A binder for this pentapeptide repeat-containing protein from Nocardia abscessus has to fit a patch of loops where aromatic rings and a methionine lie among histidines, arginines and acids. The chemical problem was to cover the nonpolar parts without stranding polar groups that would otherwise be in water.

Target sequence: DVMLSHADFTRANLTTVNLTRAFIPHANLTDADLTGANLTETYLGAANLTGAKLIGADLTGADLRAANLTRTDLTRITYDLTTQWPDGFTPP

Starting binder, a 64-residue miniprotein: MTLEEYKKIFEENKDRMSGINQRHFRAILKKLEELIKTGGSEEEFELIYEDIDDFIEIVIVKPQ

Nothing here was measured: all structures were predicted, and every effect is a computed estimate of interface quality. The starting binder, which served as the first lead, faced the target with its second and third helices.

The predicted outcome of I28A with F55A was a large loss of binding. Binder Ile28 had rested against target Phe23, and binder Phe55 against target Phe23 and Tyr43. The mutant could not be placed reliably, probably because two methyl groups left too much of that aromatic surface uncovered.

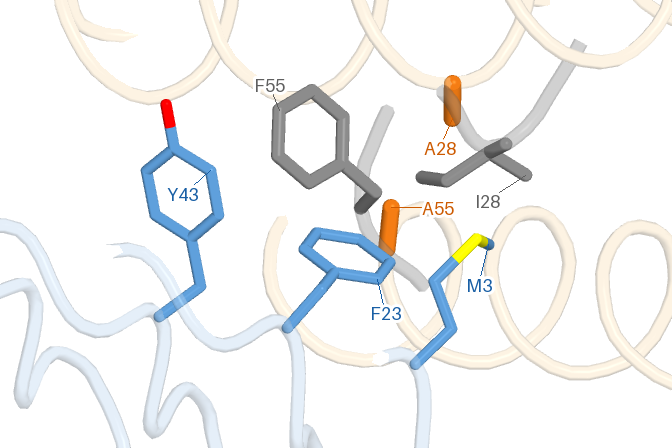
F55A and I28A near target Met3, Phe23 and Tyr43, with old side chains gray, new ones orange and target residues blue. Only one of the repeated predictions is pictured each time, with dashes for its possible hydrogen bonds; the text goes by what most predictions agree on, which may be fewer bonds.

For D54L with V59Y, the model expected binding to fall sharply. Binder Asp54 had hydrogen-bonded to target His26, while Val59 only grazed target Tyr43, Asp63 and Arg65. No dependable complex emerged. Leucine cannot make that bond, and tyrosine may have been too bulky.

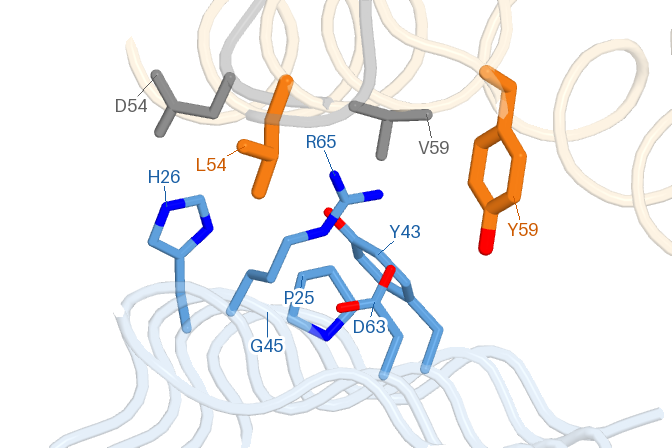
D54L and V59Y near target His26, Tyr43, Asp63 and Arg65.

With I28V and I58P introduced, binding was predicted to weaken greatly. Binder Ile28 had met target Phe23, and Ile58 had lain against target Arg65 and Ala66. The mutant's position was uncertain. Valine offers less reach, and proline, lacking a backbone NH, may have disturbed helix 3.

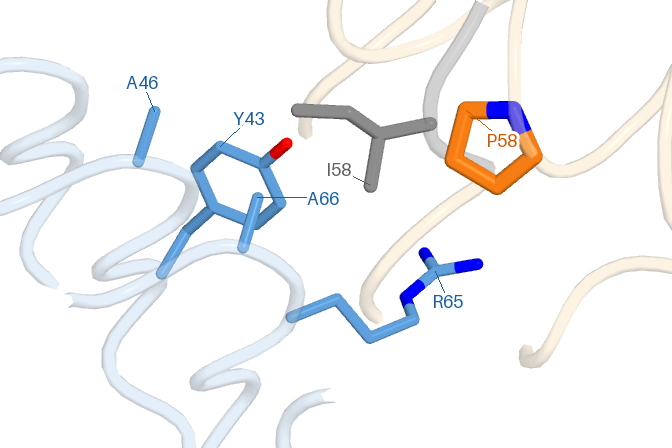
I58P near target Arg65 and Ala66.

A27S with V59A was evaluated next, and the computed call was neutral. Binder residue 27 went from skimming target Met3 to skimming Asp1 as well, and residue 59 kept only a faint contact with target Arg65. Binder Ile20 picked up target Gly61. Neither original side chain appeared to contribute much, and the current lead stayed.

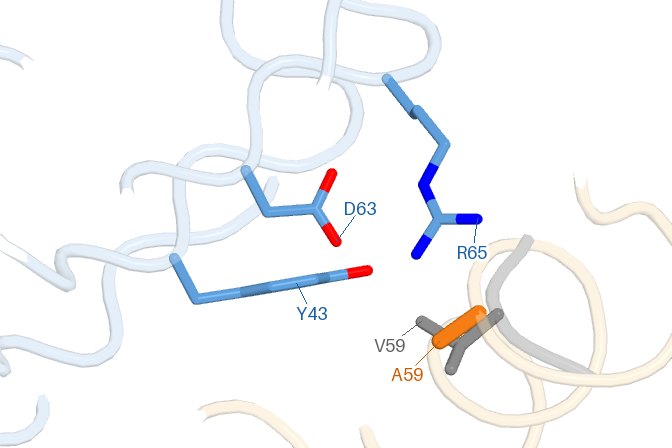
V59A near target Tyr43, Asp63 and Arg65.

D54K with F55L brought a steep drop in predicted binding. The binder gave up both the carboxylate that bonded to target His26 and the ring against target Phe23 and Tyr43, and no clear binding mode remained. The charge reversal or the loss of a flat aromatic face could have been responsible.

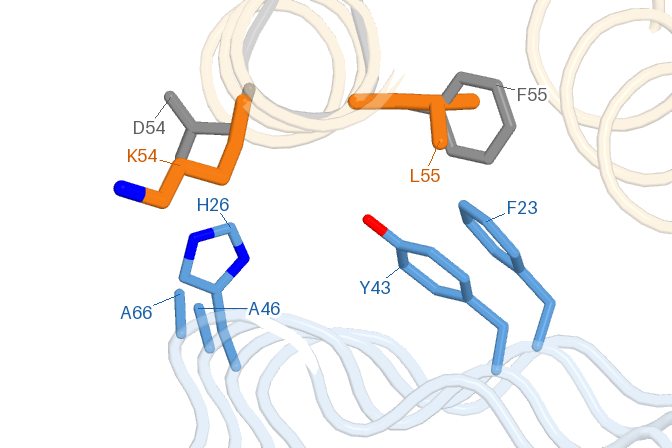
D54K and F55L near target Phe23, His26 and Tyr43.

For E50L with D54N, binding was expected to hold. Binder Leu50 only brushed target His6, to which Glu50 had hydrogen-bonded, but Asn54 preserved the bond to target His26. Binder Ile20 again reached target Gly61. This suggested that position 54 needed a hydrogen-bonding group more than a charge, and that the bond from 50 was dispensable. The changes were not kept.

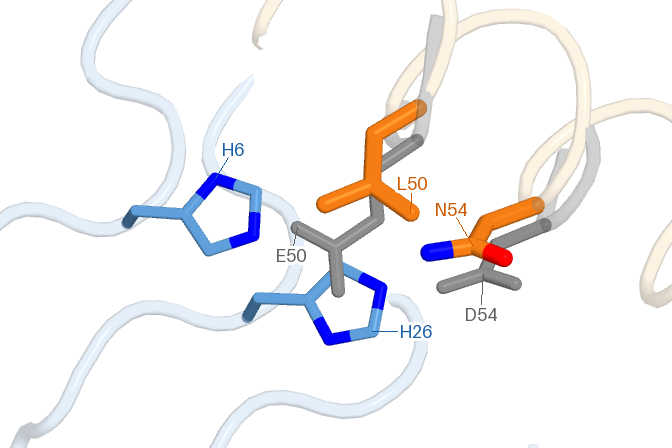
E50L and D54N near target His6 and His26.

Introducing H24F and L47N was predicted to improve binding greatly. Binder His24 had contacted target Arg21, Phe23 and Tyr43 and hydrogen-bonded to the backbone of Glu41. Phe24 gave up that bond, kept the other neighbors and added target Ala22. Asn47 met target His6 as leucine had, and binder Ile20 moved from target Glu41 to Arg21. A less polar ring plausibly suited the aromatic surroundings, though its effect was not isolated. This mutant became the current lead.

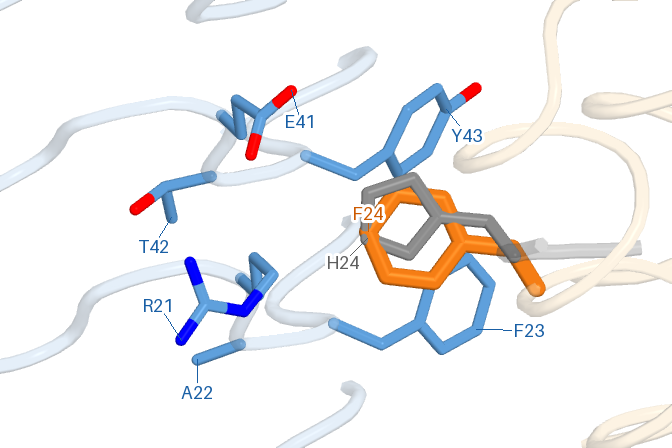
H24F near target Arg21, Ala22, Phe23, Glu41 and Tyr43.

The computed call on F55Y with P63S was unfavorable. Binder Tyr55 still lay against target Phe23 and Tyr43, and Ser63 grazed target Arg65 as proline had. Binder Val59 gained contact with target Tyr43, while Gln64 slipped off target Arg65. The hydroxyl may have been awkward to accommodate, or the binder's tail may have loosened without its proline.

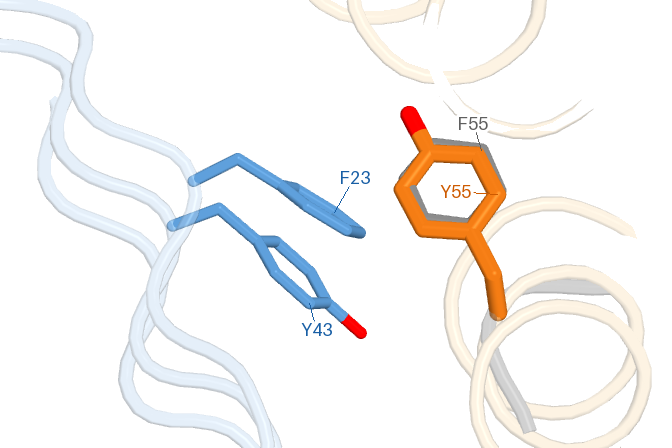
F55Y near target Phe23 and Tyr43.

F24L with K62I produced a large loss in modelled binding. Binder Phe24 had spanned target Arg21, Ala22, Phe23 and Tyr43, whereas Lys62 had hardly reached target Arg65. The mutant found no trustworthy placement. The missing ring seemed the likelier cause, implying that hydrophobicity alone was insufficient at 24.

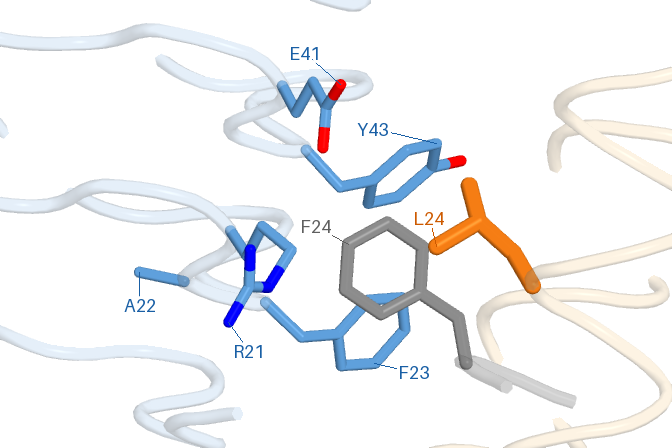
F24L near target Arg21, Ala22, Phe23 and Tyr43.

For I20A with E50W, the model expected binding to fall a long way. Binder residue 20 shifted from target Arg21 to Glu41. In the current lead, Glu50 bonded to target His6 and leaned on His26; Trp50 merely lay against His6. Binder Asn21 and Arg23 gained polar contacts with target Asp63 and Glu41, respectively, but Asn47 left target His6 and Ile58 lost a backbone hydrogen bond to target Arg65. The bulky indole may have displaced helix 3.

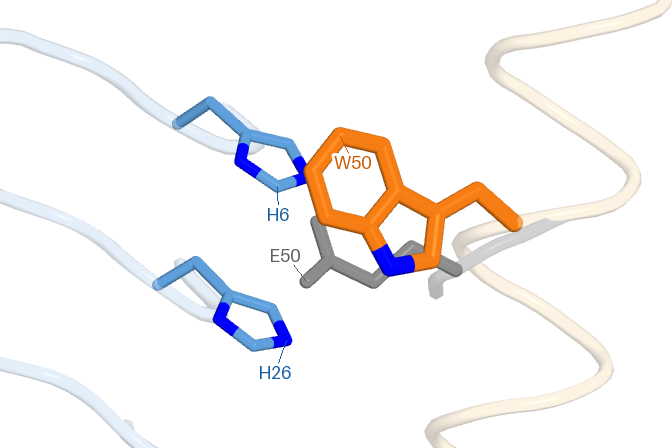
E50W near target His6 and His26.

With I20T and A27M, binding was predicted to improve. Binder Thr20 let go of target Arg21 and only skimmed Glu41. Where Ala27 had met target Met3, Met27 covered both Asp1 and Met3, and binder Lys31 also settled against Met3. The long, flexible methionine probably filled space beside the target's N-terminus, although threonine may have contributed. Both changes entered the current lead.

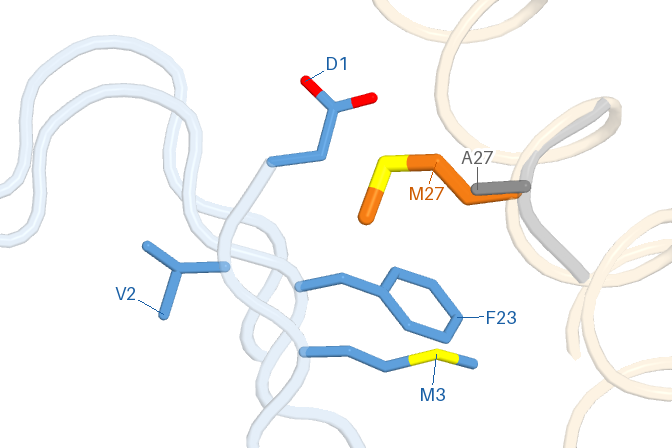
A27M near target Asp1, Val2, Met3 and Phe23.

D51A with D54L was computed to be strongly unfavorable. The binder's two aspartates had hydrogen-bonded to target Ser5 and His26, respectively. Neither replacement could do so, and the complex became ill-defined, consistent with this edge of the site needing polar partners.

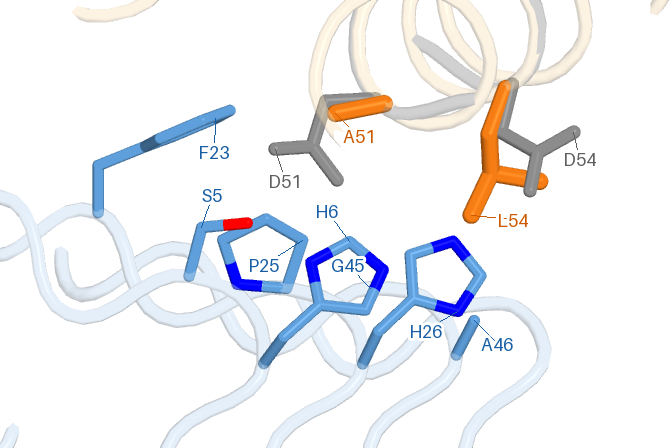
D51A and D54L, laid onto the earlier design's pose, near target Ser5, His6 and His26.

The predicted result of M27Y with I28L was a large loss. Binder Tyr27 kept target Met3 but traded Asp1 for Phe23, Leu28 stayed against target Phe23, and binder Lys31 came away from Met3. A rigid ring or a differently branched neighbor may have spoiled the fit around the target's N-terminus.

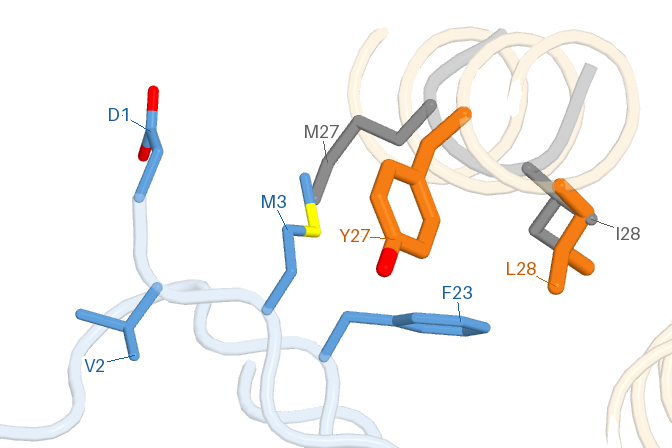
M27Y and I28L near target Asp1, Met3 and Phe23.

For R23K with Q64E, binding was expected to drop sharply. Binder Lys23 retained the salt bridge to target Asp1 and remained near the like charge of target Arg21, but lost the packing and backbone hydrogen bond that arginine had made with Arg21. Binder Glu64 stayed against target Arg65, lost glutamine's bond to the target Trp85 backbone, and put negative charge near target Asp87. Both conservative-looking changes removed hydrogen-bond donors, which may explain the cost.

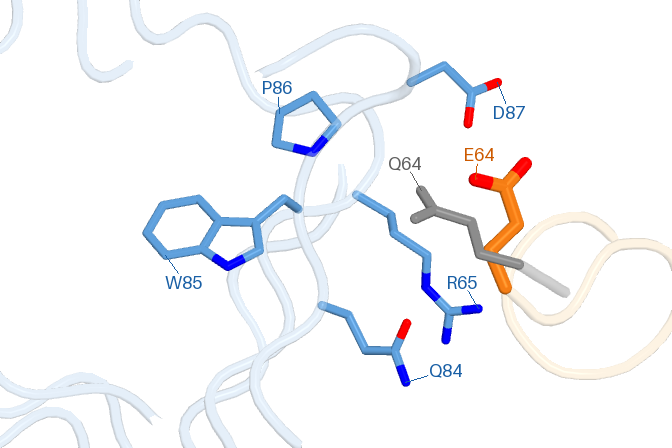
Q64E near target Arg65, Trp85 and Asp87.

Introducing I48W and F55L was predicted to weaken binding severely. Binder Ile48 had only brushed target Met3, while Phe55 had covered target Phe23 and Tyr43. As before with leucine at 55, the model could not settle on a complex. That again pointed toward the ring, though tryptophan might have crowded the binder's own helices.

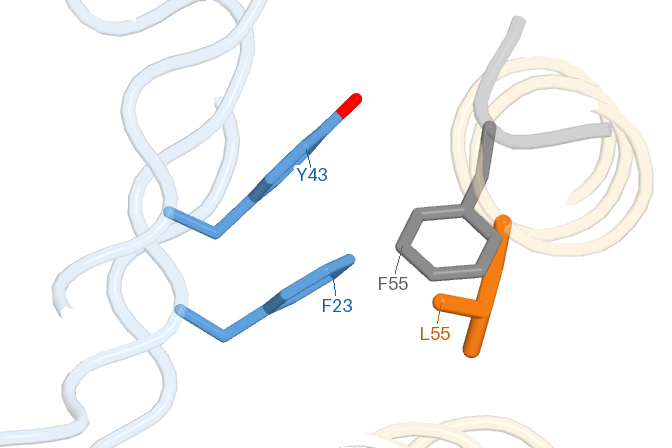
F55L near target Phe23 and Tyr43.

D54M with V59F received a strongly unfavorable prediction. Methionine replaced the binder's hydrogen-bond partner for target His26, and phenylalanine added bulk where valine had skirted target Tyr43, Asp63 and Arg65. No reliable arrangement was found. The pairing resembled D54L with V59Y and left the same two explanations open.

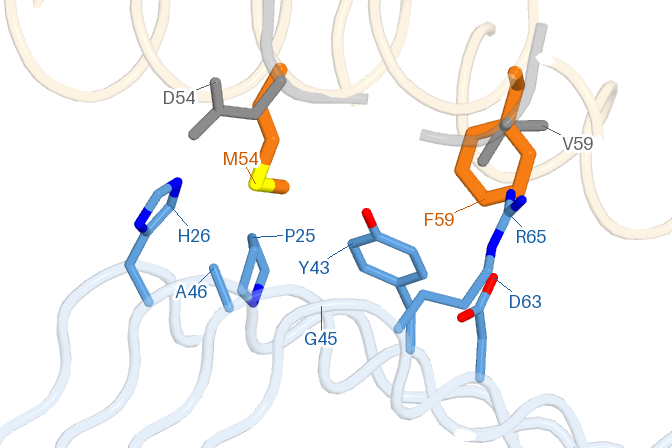
V59F and D54M near target His26, Tyr43, Asp63 and Arg65.

K31Y with F55W led to a large loss of predicted binding. Binder Tyr31 still met target Met3, and Trp55 still met target Phe23 and Tyr43. Binder Met27 and Asp51 even gained contacts with target Phe23 and Pro25, respectively. The contacts did not explain the loss.

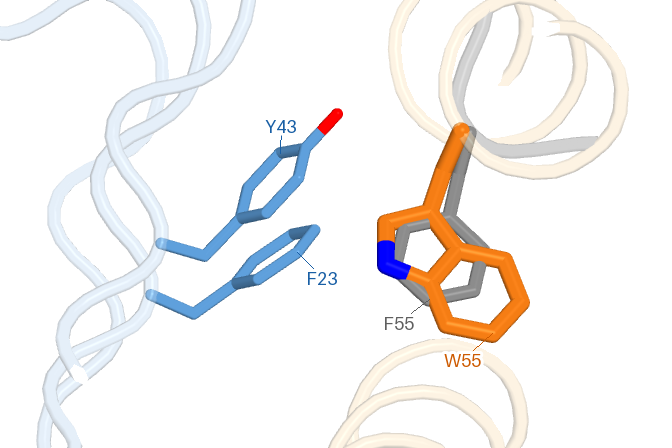
F55W near target Phe23 and Tyr43.

For D51P with I58L, the model expected binding to fall steeply. Binder Asp51 had bonded to target Ser5, and Ile58 had held target Arg65 through packing and a backbone hydrogen bond. The mutant's placement was unresolved. Proline removed the carboxylate and probably distorted helix 3, so leucine's effect could not be judged.

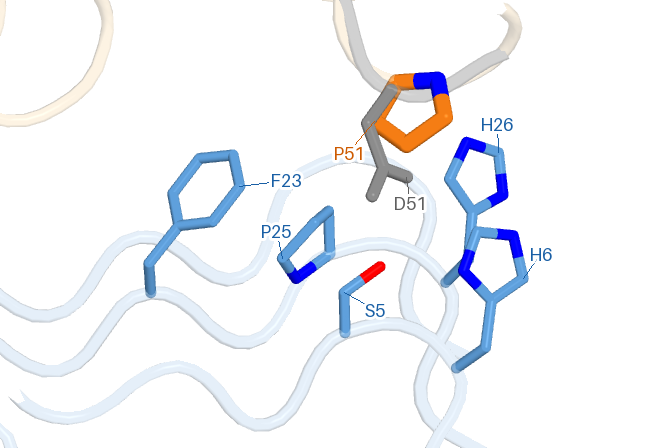
D51P, laid onto the earlier design's pose, near target Ser5, His6 and Pro25.

The best design overall carried I20T, H24F, A27M and L47N. Its interface was modelled with confidence, and its predicted binding was far better than that of the starting binder.

Final sequence: MTLEEYKKIFEENKDRMSGTNQRFFRMILKKLEELIKTGGSEEEFENIYEDIDDFIEIVIVKPQ

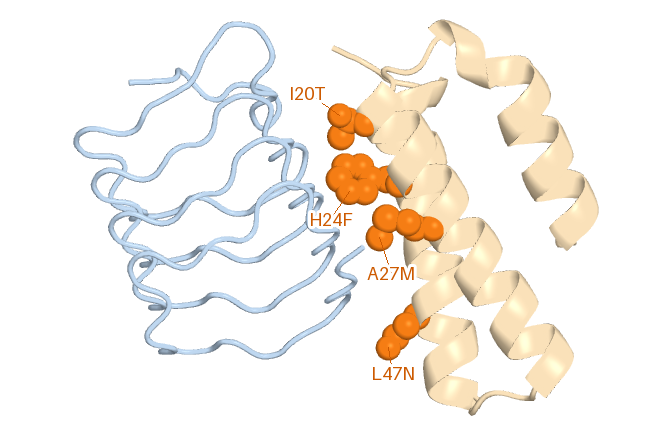
The final complex, with the target pale blue, the binder pale orange and side chains that differ from the start as orange spheres.

The predictions favored a nonpolar center on the binder, with Phe24, Ile28 and Phe55 gathered around target Phe23 and both rings reaching target Tyr43. Beside it, they favored flexible Met27 and Lys31 over target Met3, and Ile58 against target Arg65. The rim was best served by hydrogen-bonding side chains: binder Asp51 for target Ser5, aspartate or asparagine at 54 for target His26, Arg23 for target Asp1 and the Arg21 backbone, and Gln64 for the target Trp85 backbone. Binder Asn47 and Glu50 faced target His6, though position 50 tolerated leucine.

Because changes came in pairs, the cautions remain inferences. The predictions disfavored mutants that replaced either central phenylalanine, even with another aromatic at 55, or that put nonpolar side chains at 51 or 54. They also argued against proline within helix 3, an acid near target Asp87, and large rings at binder positions 27, 31, 48, 50 or 59.